Design review of a nanobody against a RelE/ParE family toxin

This site on a bacterial type II toxin-antitoxin RelE/ParE family toxin posed a mixed chemical problem. A binder had to satisfy the backbone hydrogen-bonding groups of an exposed strand and cover nonpolar side chains, while accommodating both acidic and basic residues on the neighbouring helices.

Target sequence: MRLEITEPAEKDLADLDKTGRRIKVALDRLLTYPQAVDLKKLQGSPERWRLRVGDWRVILRLDRGQGVLYVLRIRHRREAYR

Starting nanobody: QVQLQESGGGLVQAGGSLRLSCAASGRTISTYAMGWFRKAPGKEREFVAAINSNGGSTYYADSVKGRFAFSRDNAKNTVYLQMNSLKPEDTAVYYCVASELKFILSISESVYDYWGQGTQVTVSS

Computed backbone of the complex, before any changes:
């Protein structure tokens, strides 16, 4: 399983400094110990997941055919309900 | 802090081989995810290969699959890129990169915190 950070998610990360590091650490754990992270499968869309890291939500898409986990967006919990 | 120093670059004929080395200092890199990127003149920097710390799982760009082999020697605090069947389009400055993350295999530059200075590889026709 490999990780790819999409261009929108790269932009989301660019201004997060220490929070960005926490998110990357959580993603690293997810790749080996998914039970140790706050991960939820999303309804109604093919194979999307949400990783919770403090007040931040990382939206992920799993491509099982290619073995890739895409980081789609990183949003603050307040922005995630807009 | 980790300092990365690449070596082993040079001039080689098409079809030839080179082995790049990347020696780390400052910290032990045995638990670090590592990678190689390259920059050719007039092109954007591109992913070449990644290796994680867990059993040495590797991933390669399609353009180098089957020709390049990434390996780790933790006793020497060094990683290697064995480059076989080299082509003129492999000509670039090659950068060794490292992340404090352990298990990540990623093509994304933002994952890697430490970058070497680069070593020139030139493949002549």
């Amino acid at each position: 399983m490999r990780l790819e950070i999409t261009e929108p998610a790269e932009k989301d990360l660019a201004d997060l400094d220490k929070t960005g590091r926490r998110i990357k650490v959580a993603l690293d754990r997810l790749l080996t110990y998914p039970q140790a992270v706050d991960l939820k499968k999303l309804q109604g869309s093919p194979e999307r997941w949400r990783l919770r890291v403090g007040d931040w939500r990382v939206i992920l898409r799993l491509d099982r055919g290619q073995g890739v986990l895409y980081v789609l967006r990183i949003r603050h919990r307040r922005e995630a309900y807009r | 802090q980790v300092q990365l120093q690449e070596s082993g670059g040079g001039l080689v004929q098409a079809g030839g081989s080179l082995r790049l080395s990347c020696a780390a200092s400052g910290r032990t890199i045995s638990t670090y995810a590592m990678g190689w990127f390259r920059k050719a003149p007039g092109k954007e920097r591109e992913f070449v290969a990644a290796i994680n710390s867990n059993g040495g799982s590797t991933y390669y760009a399609d353009s180098v699959k089957g020709r390049f082999a990434f390996s780790r020697d933790n006793a020497k605090n060094t990683v290697y890129l064995q480059m076989n069947s080299l082509k003129p389009e492999d000509t670039a400055v090659y950068y060794c990169v490292a992340s404090e993350l352990k298990f990540i295999l990623s093509i994304s530059e933002s994952v890697y915190d430490y970058w070497g200075q680069g070593t020139q590889v030139t493949v002549s026709s």

All structures and outcomes here were computed, and no affinity measurement backs them. Numbering runs sequentially along each chain rather than by an antibody scheme; the target residues cited all lie below 40, and the binder's above 50.

In the starting model, binder CDR3 residues 105 to 108 followed the target strand from R2 to I5, while residues 100 to 104 met the helical stretch from R21 to T32. Binder S110 reached target E10 and K24, and Y59 in CDR2 lay against target R2. Each trial edited the incumbent, the best design up to that point.

Trial 1. With I104→L and S106→I in CDR3, predicted affinity fell sharply. I104 had nestled against target L3 and L31, and S106 had hydrogen-bonded to the L3 backbone. The variant could not be placed reliably. Losing the serine hydroxyl or reshaping the hydrophobic contact could each have been responsible.

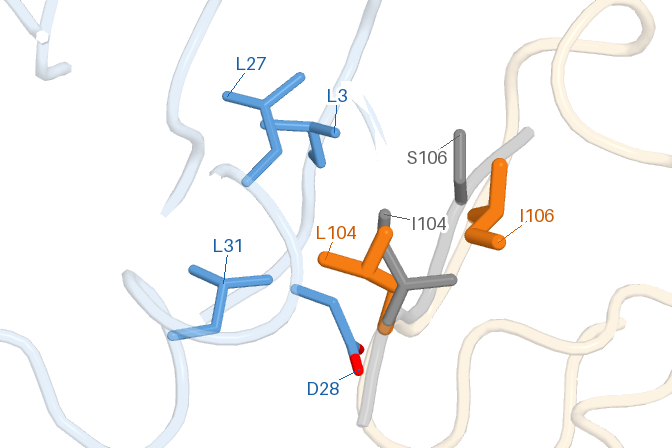
I104→L and S106→I near target L3, D28 and L31, with old side chains gray, new ones orange and target residues blue. Dashes in these pictures mark polar contacts in a single prediction; a bond that most other predictions lack is treated as absent in the text.

Trial 2. I104→F and V111→D came out far behind in the prediction, again without a trustworthy pose. Phenylalanine may have been too bulky for the space beside target L3 and L31, while aspartate put a charge where valine had grazed the nonpolar I5.

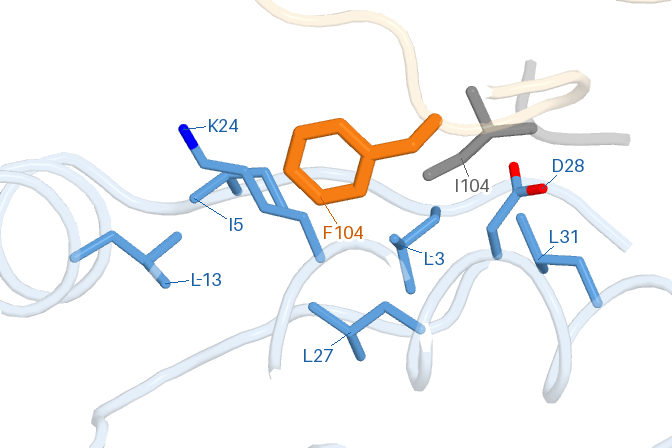
I104→F among target L3, L27, D28 and L31.

Trial 3. The predicted effect of F103→H and V111→I was positive, and this pair entered the incumbent. H103 kept the backbone hydrogen bond to target D28 and the contacts with D28 and T32, polar neighbours that may suit an imidazole better than a phenyl ring. I111 brushed K24 as well as I5, and binder Y59 lost its hydrogen bond to R2. Neither edit could be credited alone.

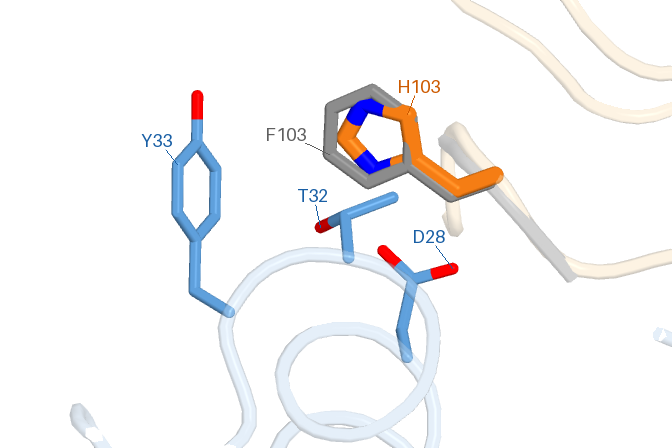
F103→H beside target D28, T32 and Y33.

Trial 4. Y59→H with S106→N was far inferior by the score. Y59 had rested against target R2, and S106 had bonded to the L3 backbone. Both replacements could form hydrogen bonds, yet no dependable complex emerged, so polarity alone seemed insufficient.

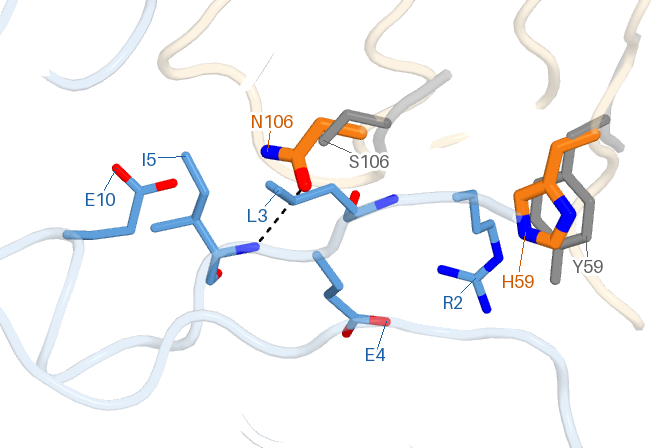
S106→N and Y59→H near target R2, L3 and E4.

Trial 5. I104→L returned, now with S106→V, and predicted affinity fell steeply. I104 had been touching target L3, D28 and L31; the variant's position was uncertain. Valine, though smaller than the isoleucine tried earlier, also lacked a hydroxyl for the L3 backbone. The recurring leucine remained equally suspect.

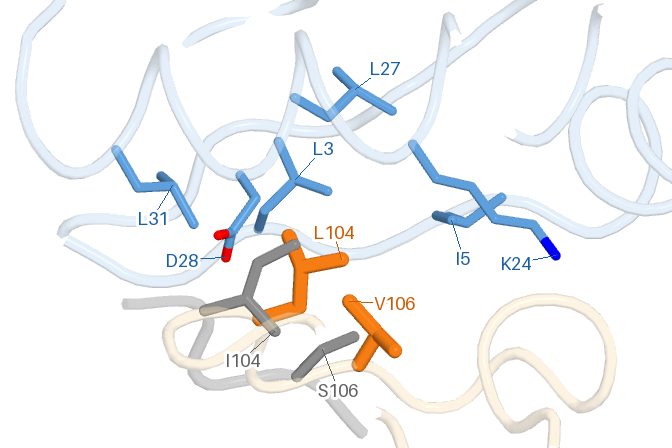
I104→L and S106→V near target L3, D28 and L31.

Trial 6. For Y59→I and S106→T, the predicted effect was strongly negative. I59 still touched target R2, T106 preserved the bond to the L3 backbone, and binder I111 settled against K24. These contacts did not explain the loss.

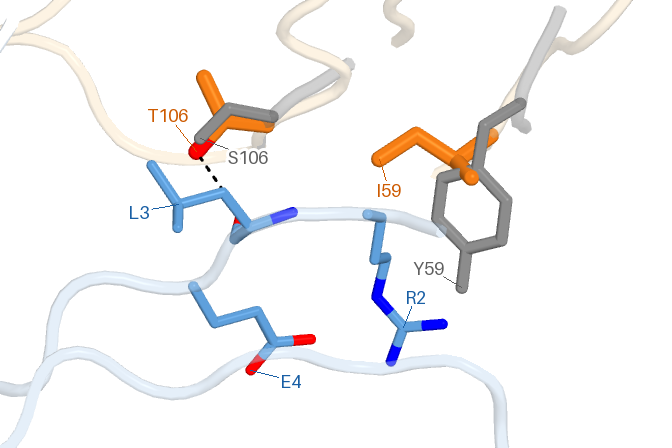
S106→T and Y59→I beside target R2, L3 and E4.

Trial 7. Y59→S and L105→Q finished well behind in the prediction. Q105 retained leucine's main-chain hydrogen bond with target L3, and binder I111 again gained contact with K24, but the short S59 scarcely reached R2. Reduced cover of that arginine was a plausible cost, though the glutamine may have contributed.

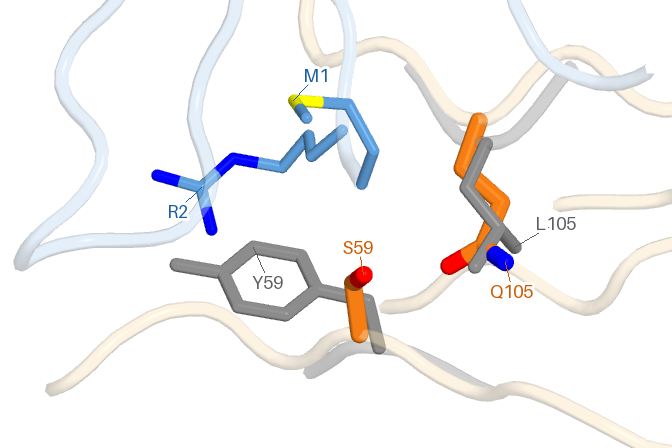
L105→Q and Y59→S near target M1 and R2.

Trial 8. Predicted affinity fell heavily with I107→P and I111→H. I107 had lain against target E4, and I111 had lightly touched I5 and K24. Proline restricts the backbone and histidine adds a polar ring, but without a credible pose their effects could not be separated.

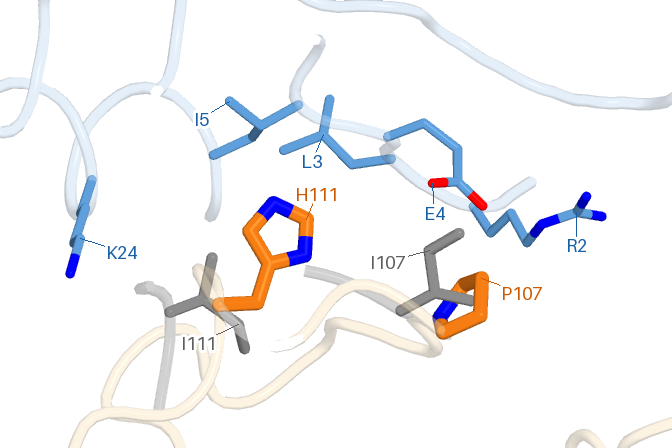
I111→H and I107→P near target E4, I5 and K24.

Trial 9. K102→Y and L105→N were greatly inferior by the score, and the binder found no convincing placement. The original residues had bonded through their backbones to target D28 and L3, respectively. The new side chains may have disturbed the loop shape that presented those backbone groups.

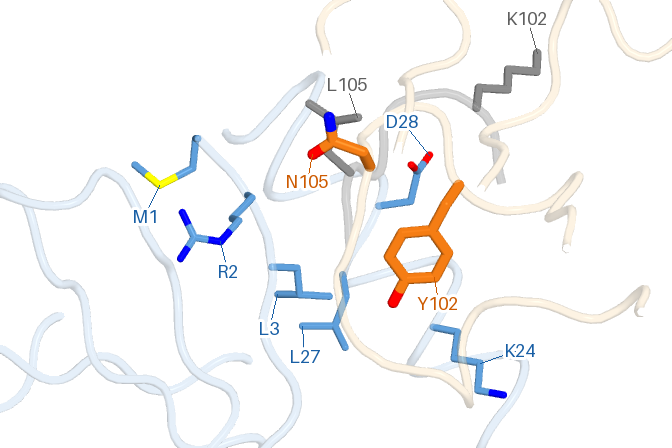
K102→Y and L105→N near target R2, L3 and D28.

Trial 10. S53→G in CDR2 and I107→P came out ahead in the prediction, and both were carried forward. Position 53 had no lasting target contact before or after, while P107 kept the contact with target E4. Binder D113 gained a salt bridge to K24, and E100 lost its bridge to R21. Proline may have steadied the loop, although glycine could have helped indirectly. Its acceptance here cast suspicion on H111 in trial 8.

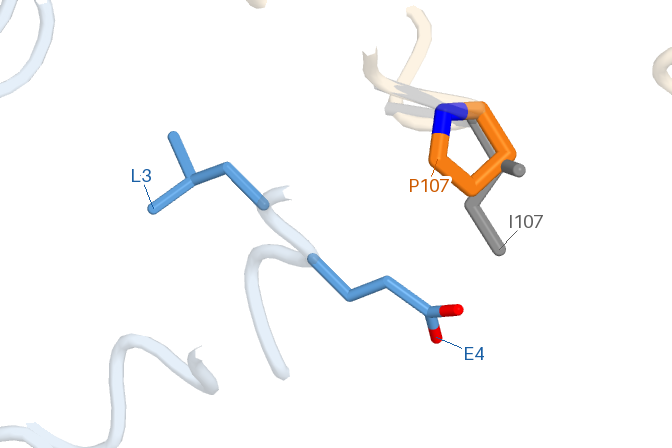
I107→P beside target L3 and E4.

Trial 11. On its own, L101→K had a strongly negative predicted effect. Leucine had covered target K24, V25 and D28, and the variant yielded no reliable pose. Despite the nearby acid, lysine probably fitted poorly over a valine and close to the positive R21 and K24.

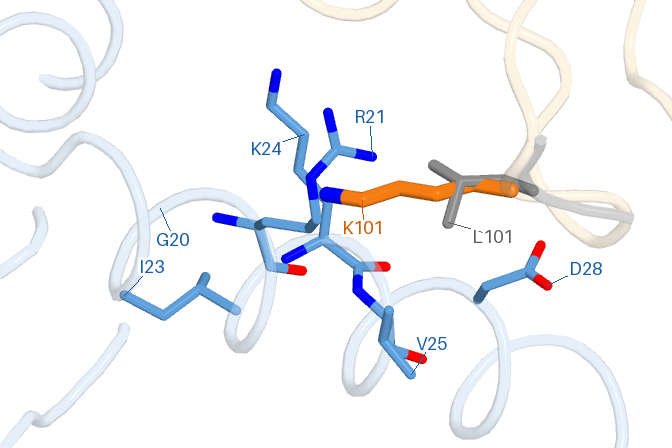
L101→K near target R21, K24, V25 and D28, with the variant laid onto the earlier design's pose.

Trial 12. L101→H with L105→I was inferior by the score. H101 still touched target K24, V25 and D28, I105 kept the main-chain bond with L3, and binder H103 gained a hydrogen bond to D28. The contacts left the decline unexplained, though histidine may have been a poorer partner for V25.

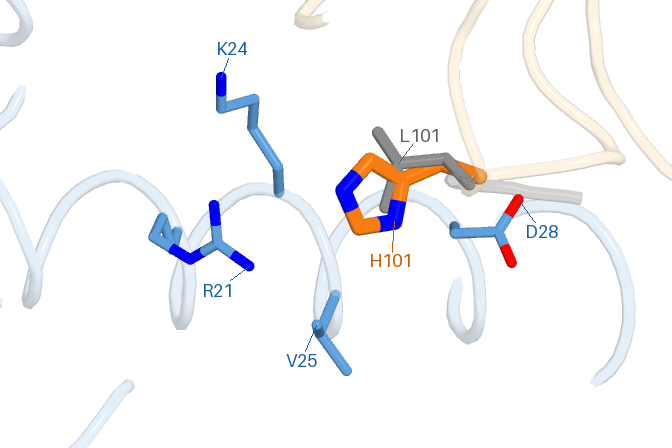
L101→H against target R21, K24, V25 and D28.

Trial 13. Y59→A and L101→I sent predicted affinity far down. A59 no longer held contact with target R2, and I101 touched K24 and D28 but missed V25. Either loss could have mattered; the second suggested that shape counted at 101 as well as hydrophobicity.

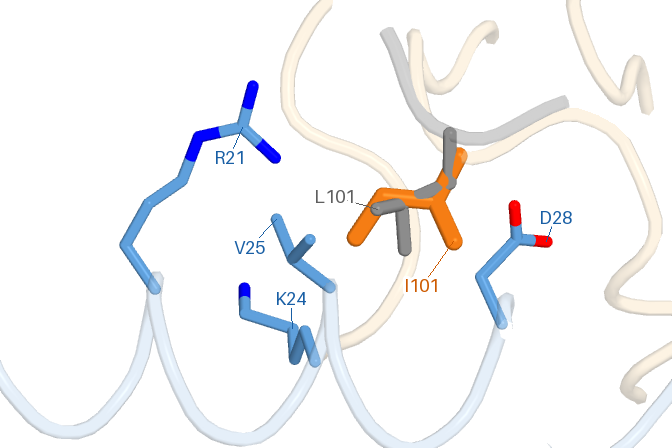
L101→I near target R21, K24, V25 and D28.

Trial 14. The single edit Y59→Q came out behind in the prediction. Glutamine still lay against target R2, and binder E100 regained its salt bridge to R21. Tyrosine's broad phenolic ring presumably suited the arginine better, a reading consistent with the earlier paired edits at 59.

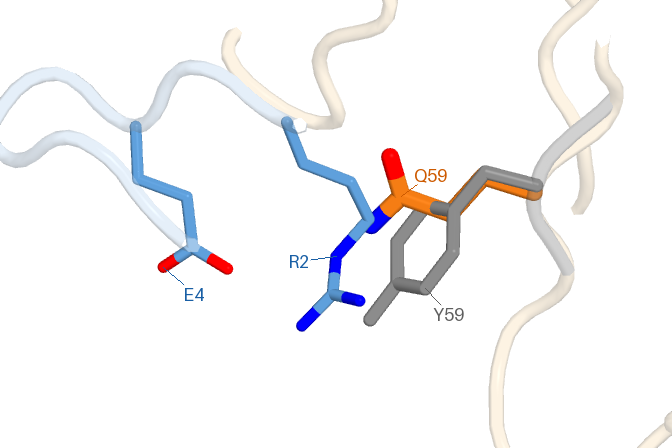
Y59→Q beside target R2 and E4.

Trial 15. With S108→V alone, predicted affinity fell markedly. Valine touched target E4 and I5 but gave up serine's hydrogen bond to the I5 backbone, and binder D113 lost its bridge to K24. Extra nonpolar contact apparently could not compensate for leaving that backbone group without its partner.

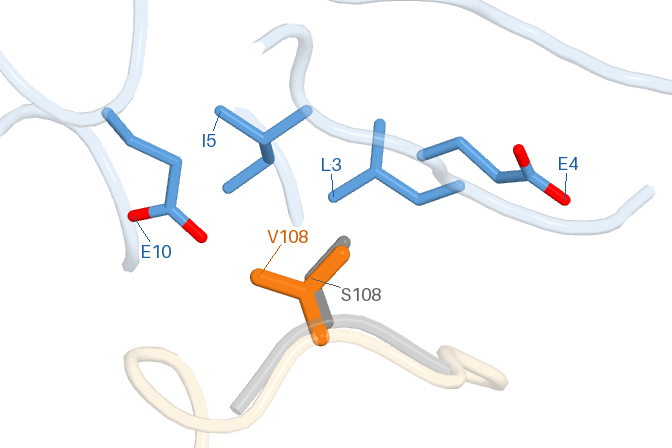
S108→V near target E4, I5 and E10.

Trial 16. The predicted effect of Y59→E and S110→D was strongly negative. S110 had hydrogen-bonded to target E10 and, through its backbone, to K24. D110 instead formed a salt bridge with K24 and a backbone bond to R21, while E59 made no stable contact with R2. The new charge pair accompanied lost contacts at both positions, leaving the cause unresolved.

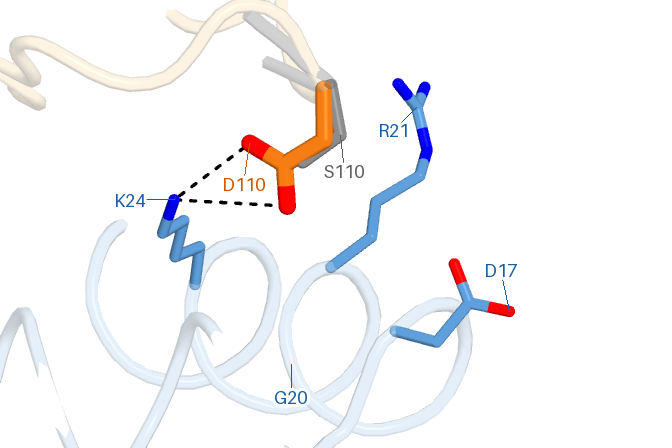
S110→D near target R21 and K24, with the old binder laid onto the new pose.

Trial 17. L101→K with S110→E was far inferior by the score and gave no dependable pose. Glutamate might have been repelled by target E10, serine's former partner. However, replacing leucine with lysine over V25 had been enough for such a result in trial 11, so little was learned about position 110.

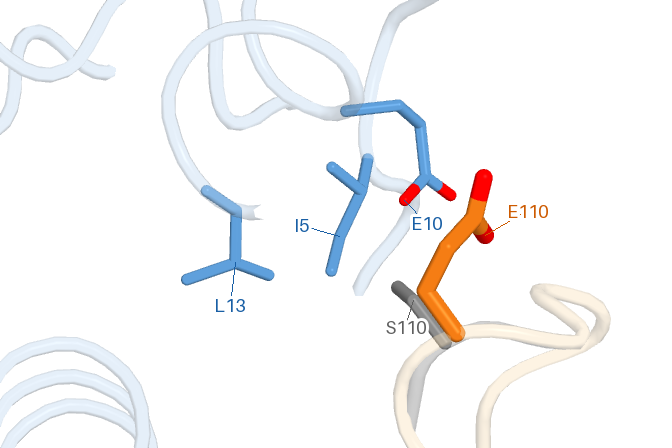
S110→E near target I5, E10 and L13, with the variant laid onto the earlier design's pose.

Trial 18. Predicted affinity rose with S108→N, which joined the incumbent. Asparagine preserved both the contact with target I5 and the bond to its backbone, and added a hydrogen bond to E10. Binder H103 also bonded to T32 and L105 touched R2, although the bridge from D113 to K24 disappeared. The amide probably helped by serving strand and helix together, which valine could not do.

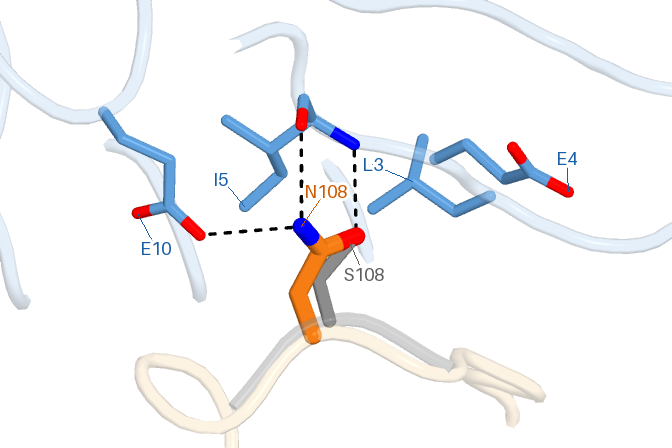
S108→N near target E4, I5 and E10.

The best design overall carried S53→G, F103→H, I107→P, S108→N and V111→I. It came out far ahead of the start in the prediction, with a confidently modelled interface that included the Y59 hydrogen bond to target R2 and the E100 salt bridge to R21.

Final nanobody: QVQLQESGGGLVQAGGSLRLSCAASGRTISTYAMGWFRKAPGKEREFVAAINGNGGSTYYADSVKGRFAFSRDNAKNTVYLQMNSLKPEDTAVYYCVASELKHILSPNESIYDYWGQGTQVTVSS

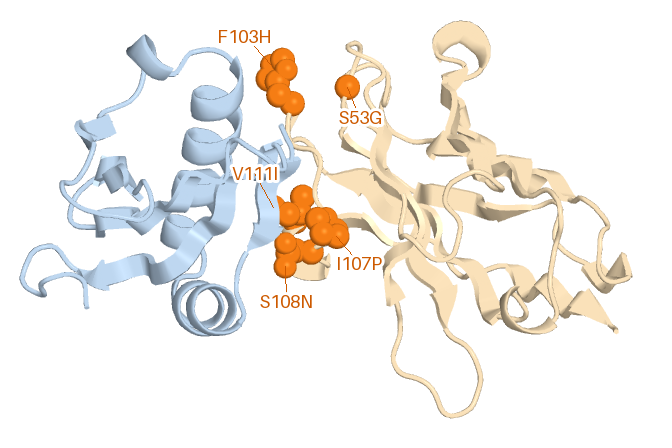
The whole final complex, with the target pale blue, the binder pale orange and side chains that differ from the start as orange spheres.

For this target, the predictions favor a CDR3 that satisfies the strand backbone: the main chain of binder L105 and the hydroxyl of S106 for target L3, and an amide at 108 for I5 and E10. They favor leucine at 101 over target V25 and tyrosine at 59 against R2. I104 beside target L3 and L31, S110 beside E10, and the backbone bonds from binder 102 to 104 to D28 appear worth keeping, though edits there were always paired. The same caution applies to S106, and to the accepted G53, H103, P107 and I111.

The clearest things to avoid, according to the predictions, are a positive charge at 101, a nonpolar side chain in place of the hydrogen-bonding one at 108, and loss of the tyrosine at 59. Salt bridges came and went in both gains and losses, so they were a poor guide to predicted affinity.